Nanobody substitutions against ribonuclease VapC

The target is the bacterial ribonuclease VapC.

Target sequence: MIYLESSALVKLVVAEPESSALRAYLAGQTGRVSSQLTRVEVLRAVRRANRPETTLRRAERTLERIALIPLDEPTLARAAALDPPALRSLDAIHLATALSIDRLHAVVTYDRRLADAAADAGLTVASPA

Starting nanobody, numbered sequentially along the chain: EVQVVESGGGLVQPGGSLRLSCAASGFSFDTDFNYVGWYRQAPGNQHERVAIILNNGATIYPDSVKGRFTISRDNAKNTGYLQMNSLKSEDTAVYYCATSKGGGWSLSSLYWGQGTQVTVSS

Co-folded model of the target and the binder:
């Protein structure tokens, strides 16, 4: 089971230098999971980049292949309490969601603050490049 | 139209077990399943999530039930299950099943049952 944070999901939709390494890493893994928050973050990132409509549709199809955990009250309560206090709210939601998953193999992210907080919480972090 | 019906609630002594069922109709778990979640509400409290099973088989439990509750599904019967072991008085609540159809989440596509009462009492 691999948790794909929004920075990683964007690389599956928009070609970036890390995209090939990320796809190779994921080819060796089973089970892709993330937060329902990614429906907001990924689609907004594609829109900010002024990408063609075909890119937006590809983003939607990519998200449909990923199991998205709901933003329910227990997740939000844990996110509000996570250390360090300086962790951004959206990163705290990703971390709380990842911590809720039994037997998670790794968190895949390219956000250094989230990567550091996840490692400090005892999660394995990957940033294939 | 999607419908969800919970069953299997009842009165049980502390340390006992119950198995709740969540029968869904209006879509197929084989082709359209997204998730089944179990929630509970005691009088005067907000809803608490006690288990989720996702379309990839991932399961999620809060610490209050971890190791005691097990969520599962039977796609052939279009049914989700919650096995509740080592029940405590604080588990007394109305238990609700929620399900979603289709790939990925929609903010408006959760379907809820009417609930089944679980009472844990001496």
């Amino acid at each position: 089971m691999i948790y794909l944070e929004s920075s990683a999901l964007v690389k599956l939709v928009v070609a970036e230098p890390e995209s090939s390494a990320l796809r190779a890493y994921l080819a060796g893994q089973t089970g892709r999971v993330s937060s329902q928050l990614t429906r907001v973050e990924v689609l907004r990132a594609v829109r900010r980049a002024n990408r063609p409509e075909t890119t937006l549709r590809r983003a939607e199809r990519t998200l449909e292949r990923i199991a998205l955990i709901p933003l329910d009250e227990p997740t939000l309560a844990r996110a509000a309490a996570l250390d360090p206090p300086a962790l951004r709210s959206l990163d705290a939601i990703h971390l709380a969601t990842a911590l809720s998953i039994d037997r998670l193999h790794a968190v895949v992210t390219y956000d250094r603050r989230l990567a550091d907080a996840a490692a400090d919480a005892g999660l394995t972090v990957a940033s294939p490049a | 139209e999607v419908q969800v019906v919970e069953s299997g609630g009842g009165l049980v002594q502390p340390g006992g077990s119950l198995r709740l069922s969540c029968a869904a109709s209006g879509f197929s778990f084989d082709t359209d399943f997204n998730y089944v979640g179990w929630y509970r509400q005691a009088p005067g409290n907000q809803h608490e999530r006690v288990a989720i099973i996702l379309n990839n088989g991932a399961t999620i439990y809060p610490d209050s039930v971890k190791g005691r509750f097990t969520i599962s599904r039977d796609n052939a019967k279009n049914t989700g299950y919650l096995q509740m072991n080592s029940l405590k008085s604080e588990d007394t609540a109305v238990y609700y099943c929620a399900t979603s159809k289709g790939g990925g989440w929609s903010l408006s596509s959760l379907y809820w049952g009417q609930g089944t009462q679980v009472t844990v009492s001496s």

All structures and outcomes here are computed predictions, and none comes from a binding measurement.

What happens when the binder takes three substitutions: threonine 31 to serine, isoleucine 60 to valine and tryptophan 105 to tyrosine?

Prediction: The modelled interface holds level, and the starting design remains the parent sequence. In CDR3, Trp105 only grazes target Arg39, whereas Tyr105 makes a backbone hydrogen bond to it and packs against target Arg39, Leu43, Glu60, Leu63 and Glu64. In CDR2, Val60 trades target Ile69 for Ile101, and binder Thr59 gains a backbone hydrogen bond with target Asp102. Binder position 31 has no stable contact either way. The added contacts bring no clear benefit.

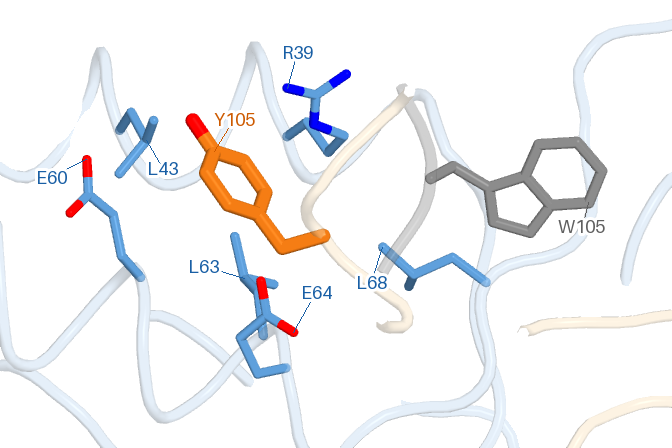
Tryptophan 105 to tyrosine, with the old side chain (gray) overlaid on the new (orange) and target residues, including Arg39, Leu43 and Glu60, in blue. Dashes in these pictures mark polar contacts in a single prediction; the text counts only contacts that most of the models share.

How does the binder fare with leucine 54 to proline, tyrosine 61 to phenylalanine and tryptophan 105 to tyrosine?

Prediction: The modelled interface deteriorates, and the mutant cannot be placed reliably. In the parent sequence, Leu54 of CDR2 rests on target Ala67 and Ile69, while Tyr61 only brushes target Asp102. Since Tyr105 is tolerated in the previous mutant, distortion of CDR2 by proline is a plausible cause, though unproven.

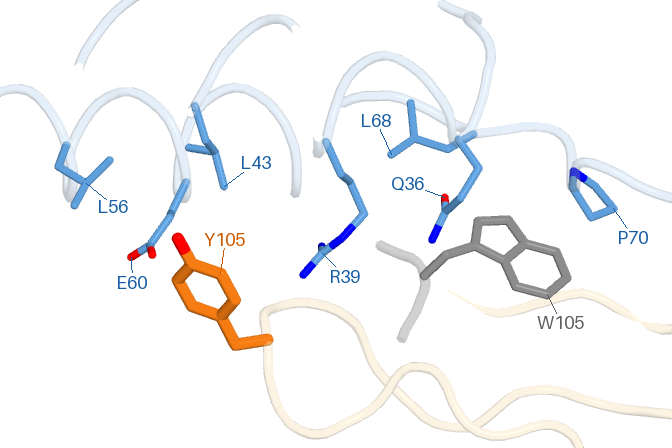
Tryptophan 105 to tyrosine, overlaid on the parent pose near target Arg39, Leu43 and Leu68.

What follows from changing binder isoleucine 52 to tyrosine, glycine 103 to asparagine and serine 106 to asparagine?

Prediction: The set is predicted to be tolerated, but is not kept. Like Ile52, Tyr52 in CDR2 lies against target Pro70, and it adds packing with target Ile69 and a hydrogen bond to target Asp72. In CDR3, Asn103 meets target Glu64 more fully than glycine does, and Asn106 just reaches it.

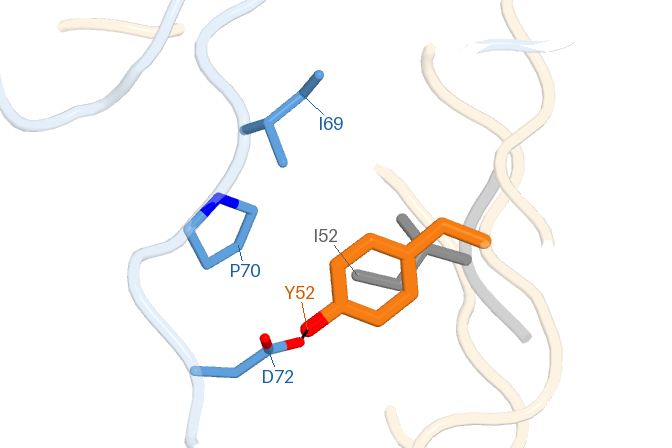
Isoleucine 52 to tyrosine, beside target Ile69, Pro70 and Asp72.

What is the effect of leucine 54 to aspartate with serine 106 to arginine in the binder?

Prediction: This pair is predicted to be damaging, leaving no dependable pose. Binder Ser106 has no stable contact to lose, but Asp54 puts a charge where leucine covers the nonpolar target Ala67 and Ile69. Burying that charge is probably costly, although the arginine may contribute.

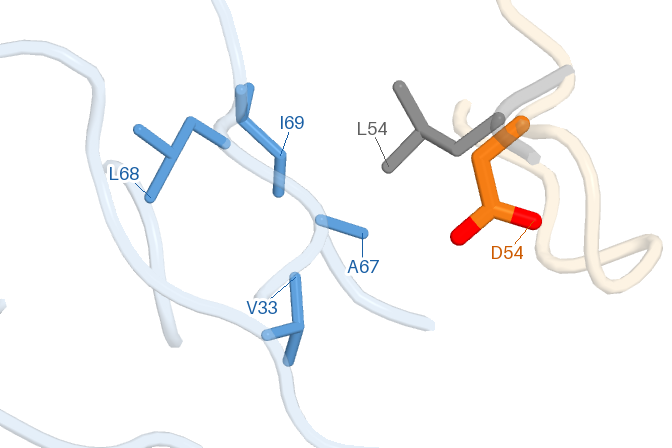
Leucine 54 to aspartate, overlaid on the parent pose near target Ala67 and Ile69.

And if binder leucine 54 to aspartate comes with asparagine 56 to isoleucine and tryptophan 105 to methionine?

Prediction: Again the modelled interface deteriorates, with no trustworthy placement. The mutant alters both Leu54 and its CDR2 neighbour Asn56, which sits against target Met1 and Ala67. Asp54 is the suspect shared with the previous mutant, but the three effects cannot be separated.

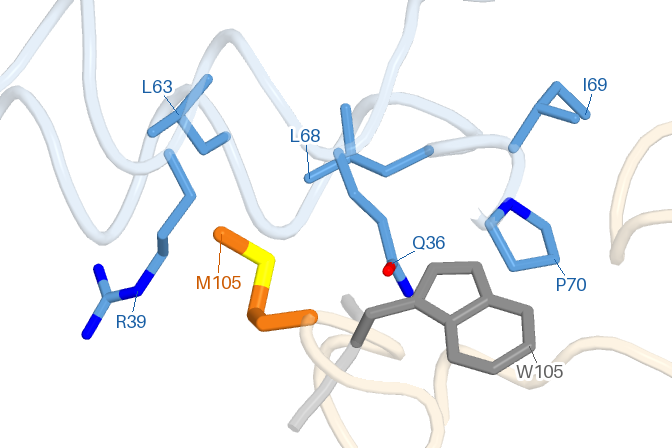
Tryptophan 105 to methionine, with target Arg39, Leu63 and Leu68.

What does binder leucine 54 to tyrosine do alone?

Prediction: It is predicted to be damaging, and the binder's position becomes uncertain. The patch at target Ala67 and Ile69 seems to suit leucine's aliphatic shape better than a longer ring with a polar tip.

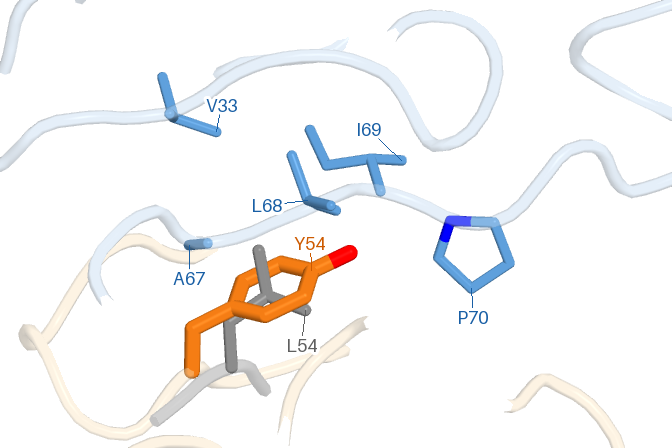
Leucine 54 to tyrosine, beside target Val33, Ala67 and Ile69.

How does the binder respond to isoleucine 60 to histidine?

Prediction: The modelled interface deteriorates. Binder Ile60 lies against target Ile69 and Ser100, and with histidine no convincing complex emerges. A rigid, polar ring may fit poorly in that space.

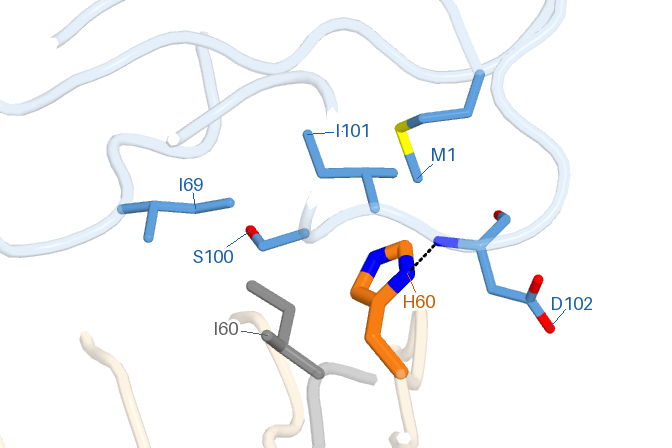
Isoleucine 60 to histidine, with target Ile69, Ser100 and Ile101.

Where do isoleucine 52 to lysine and tryptophan 105 to isoleucine leave the binder?

Prediction: The pair is predicted to be damaging, with no settled pose. Lys52 brings a charge to a nonpolar contact with target Pro70, a likely penalty. Binder Trp105 only grazes target Arg39, but its replacement could also matter.

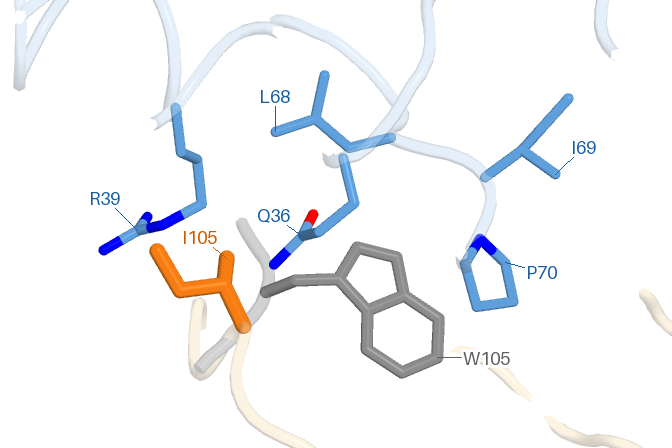
Tryptophan 105 to isoleucine, overlaid on the parent pose near target Gln36, Arg39 and Leu68.

What if binder isoleucine 60 to threonine is paired with serine 106 to threonine?

Prediction: Together they are predicted to be tolerated, and the parent sequence stays. Binder Thr60 contacts target Ile101 in place of Ile69 and Ser100, binder Thr106 skims target Arg39, and binder Leu54 loses target Ile69. Position 60 apparently accepts a small polar side chain.

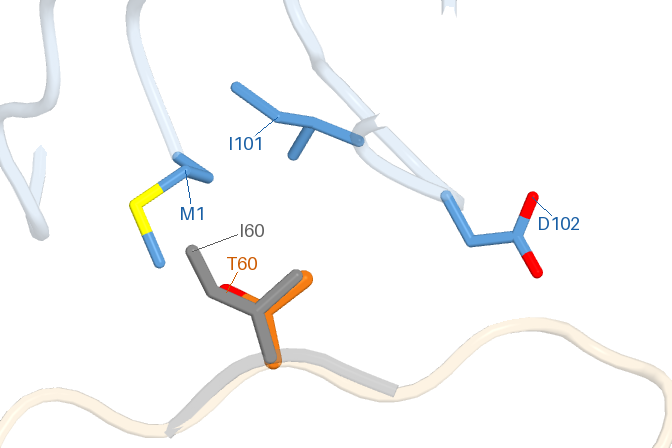
Isoleucine 60 to threonine, with the old binder overlaid on the new pose near target Ile101 and Asp102.

What comes of isoleucine 60 to histidine plus tryptophan 105 to threonine in the binder?

Prediction: The combination is predicted to be damaging and yields no reliable pose. Histidine alone already has this effect, so losing the binder tryptophan's faint contact with target Arg39 is not needed to explain it.

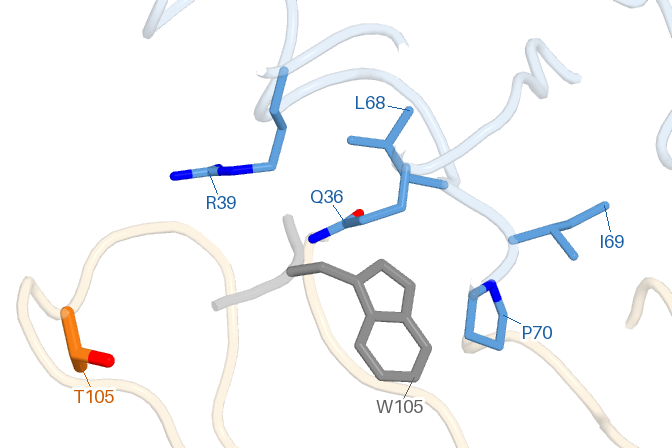
Tryptophan 105 to threonine, overlaid on the parent pose near target Gln36, Arg39 and Leu68.

What results from binder isoleucine 60 to tyrosine?

Prediction: The modelled interface deteriorates, and the docking becomes doubtful. Like histidine, tyrosine probably needs more room than isoleucine's place against target Ile69 and Ser100 offers.

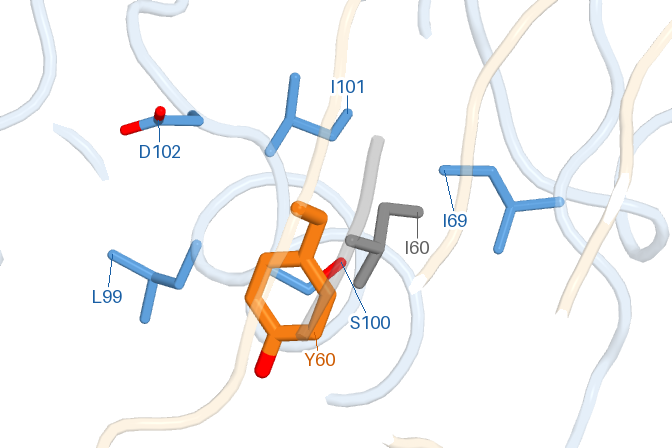
Isoleucine 60 to tyrosine, beside target Ile69, Ser100 and Ile101.

How do isoleucine 60 to threonine, tryptophan 105 to glutamine and serine 106 to glutamine affect the binder?

Prediction: They are predicted to be damaging, and no credible complex forms. Thr60 is tolerated in an earlier mutant, so suspicion falls on the CDR3 glutamines. Losing the aromatic ring near target Arg39 may matter, though the parent's sparse contacts there do not explain the result.

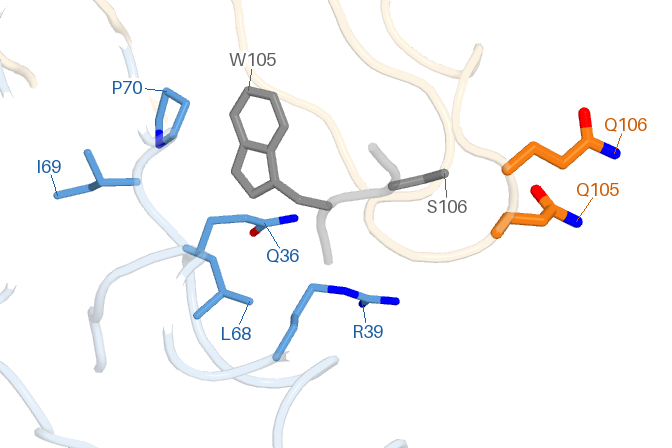
Tryptophan 105 and serine 106 to glutamine, overlaid on the parent pose near target Gln36, Arg39 and Leu68.

What does binder isoleucine 60 to alanine do?

Prediction: The modelled interface improves greatly, and this mutant becomes the parent sequence. Ala60 keeps target Ser100 and exchanges target Ile69 for Ile101. On either side, binder Thr59 and Tyr61 gain backbone-to-backbone hydrogen bonds with target Asp102 and Ser100, respectively. Binder Asn56 also bonds to the backbone of target Arg32. A methyl group probably lets the two main chains approach and pair, which would fit the neutral mutants carrying mid-sized valine or threonine and the damage from rings.

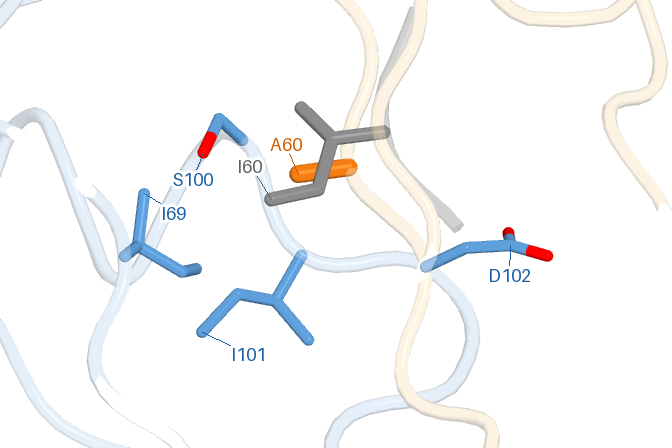
Isoleucine 60 to alanine, beside target Ser100, Ile101 and Asp102.

How does the binder fare with tryptophan 105 to valine?

Prediction: This substitution is predicted to be damaging. In the Ala60 parent sequence, Trp105 makes a backbone hydrogen bond to target Arg39 and lies across target Arg39, Leu43, Glu60 and Leu63. Valine hardly reaches Arg39 and seems too short to cover this helical surface. A new contact between binder Tyr39 and target Asp72 does not compensate.

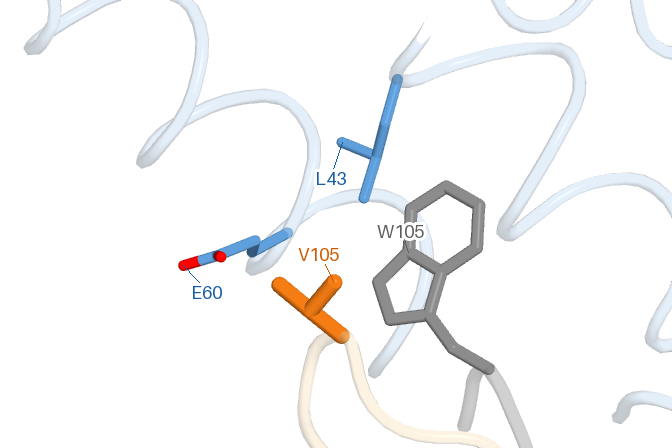
Tryptophan 105 to valine, with the old binder overlaid on the new pose near target Leu43 and Glu60.

What follows from binder leucine 54 to lysine with threonine 59 to glutamine?

Prediction: The modelled interface deteriorates sharply, leaving the pose unresolved. Lys54 sets a charge against target Ala67 and Ile69, as aspartate does. Binder Thr59 bonds to target Asp102 through backbone atoms that glutamine also has, so lysine is the likelier cause, though neither is tested alone.

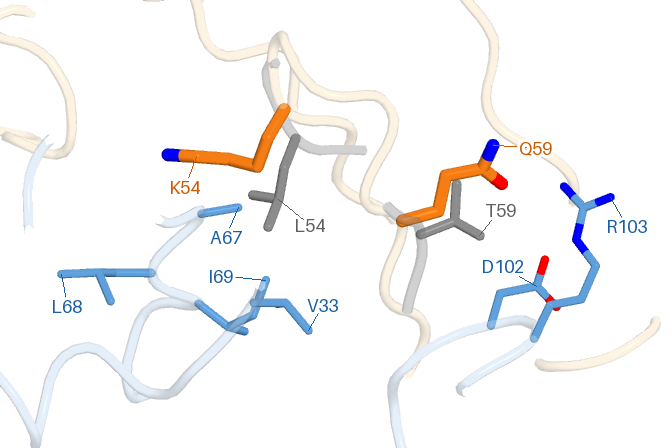
Leucine 54 to lysine and threonine 59 to glutamine, with target Ala67, Ile69 and Asp102.

What happens with asparagine 34 to glutamine and tyrosine 35 to tryptophan in the binder's CDR1?

Prediction: The pair is predicted to be advantageous, and both join the parent sequence. Position 34 has no lasting contact before or after. Trp35 rests on target Pro70 as tyrosine does, and binder Asn56 regains contact with target Met1. The broader ring may cover the proline better, but an indirect effect of Gln34 is also possible.

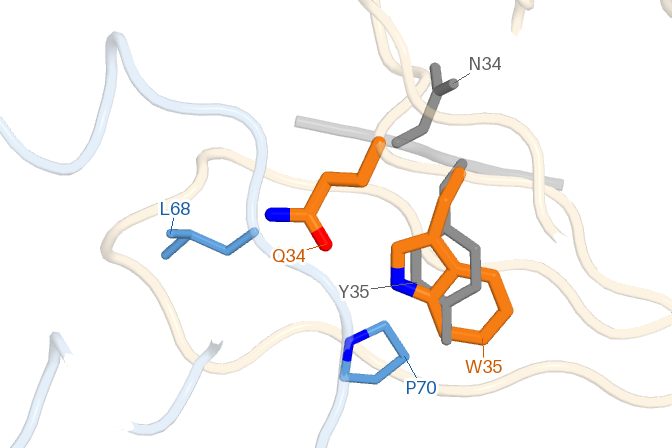
Tyrosine 35 to tryptophan and asparagine 34 to glutamine, with target Leu68 and Pro70.

What is the effect of binder phenylalanine 33 to leucine, tryptophan 105 to phenylalanine and leucine 107 to alanine?

Prediction: The modelled interface improves, and all three are carried forward. Phe105 retains tryptophan's backbone hydrogen bond to target Arg39 and its current packing against target Arg39, Leu43, Glu60 and Glu64. It adds contact with target Leu63 and a backbone hydrogen bond to target Glu64. Binder Ala107 gives up a faint touch on Arg39, and binder position 33 stays out of stable contact. The compact ring may sit better on the helices, but the credit belongs to the set.

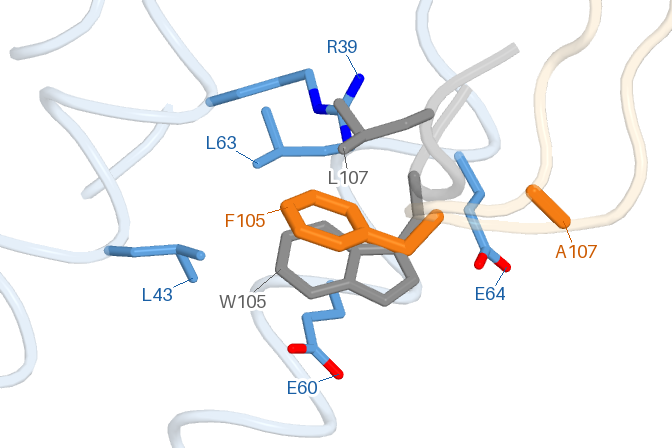
Tryptophan 105 to phenylalanine and leucine 107 to alanine, with target Arg39, Leu63 and Glu64.

How does the binder respond to threonine 31 to serine, tryptophan 35 to tyrosine and valine 36 to methionine?

Prediction: These CDR1 substitutions are predicted to be damaging and are not kept. Tyr35 still meets target Pro70, and positions 31 and 36 have no stable contacts, but binder Tyr39 loses its hydrogen bond to target Asp72. The smaller ring or a structural shift from Met36 could be responsible.

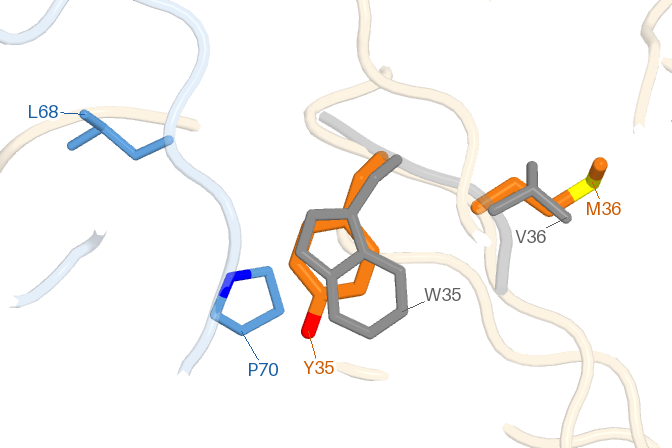
Tryptophan 35 to tyrosine and valine 36 to methionine, with target Leu68 and Pro70.

The best design carries Leu33, Gln34, Trp35, Ala60, Phe105 and Ala107. Its interface is modelled with confidence and is far better than that of the starting nanobody.

Final sequence: EVQVVESGGGLVQPGGSLRLSCAASGFSFDTDLQWVGWYRQAPGNQHERVAIILNNGATAYPDSVKGRFTISRDNAKNTGYLQMNSLKSEDTAVYYCATSKGGGFSASSLYWGQGTQVTVSS

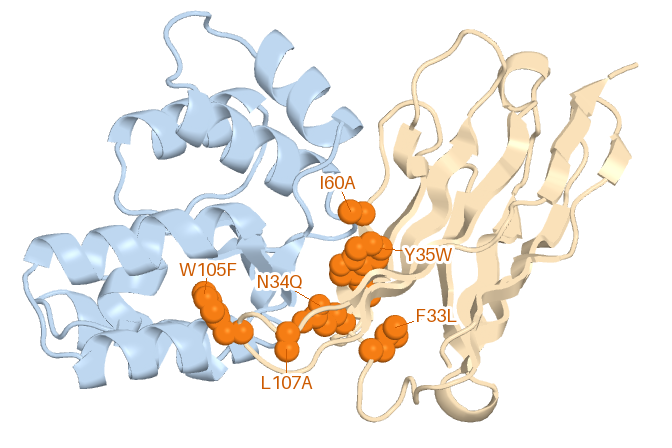
The final complex, with the target pale blue, the binder pale orange and side chains that differ from the start as orange spheres.

Against VapC, the predictions favor a binder whose CDR2 backbone pairs with the target at Ser100 and Asp102. Binder Thr59 and Tyr61 make those bonds, and position 60 between them does best with a side chain as small as alanine. Nonpolar packing is favored nearby: binder Leu54 on target Ala67 and Ile69, and binder Ile52 and Trp35 on target Pro70. At binder position 105, an aromatic ring, phenylalanine in the best design, suits the helical surface around target Arg39, Leu43 and Leu63.

Polar contacts complete the modelled interface. Binder Asn56 bonds to the backbone of target Arg32, and in the framework, Tyr39 and Arg49 engage target Asp72, Asp63 forms a salt bridge with target Arg78, and Lys66 bonds to the backbone of target Leu99. In the binder, the predictions disfavor rings at 60, tyrosine at 54 and valine at 105. Less certainly, because they appear only in combinations, they also disfavor charges at 52 or 54, proline at 54 and other nonaromatic residues at 105.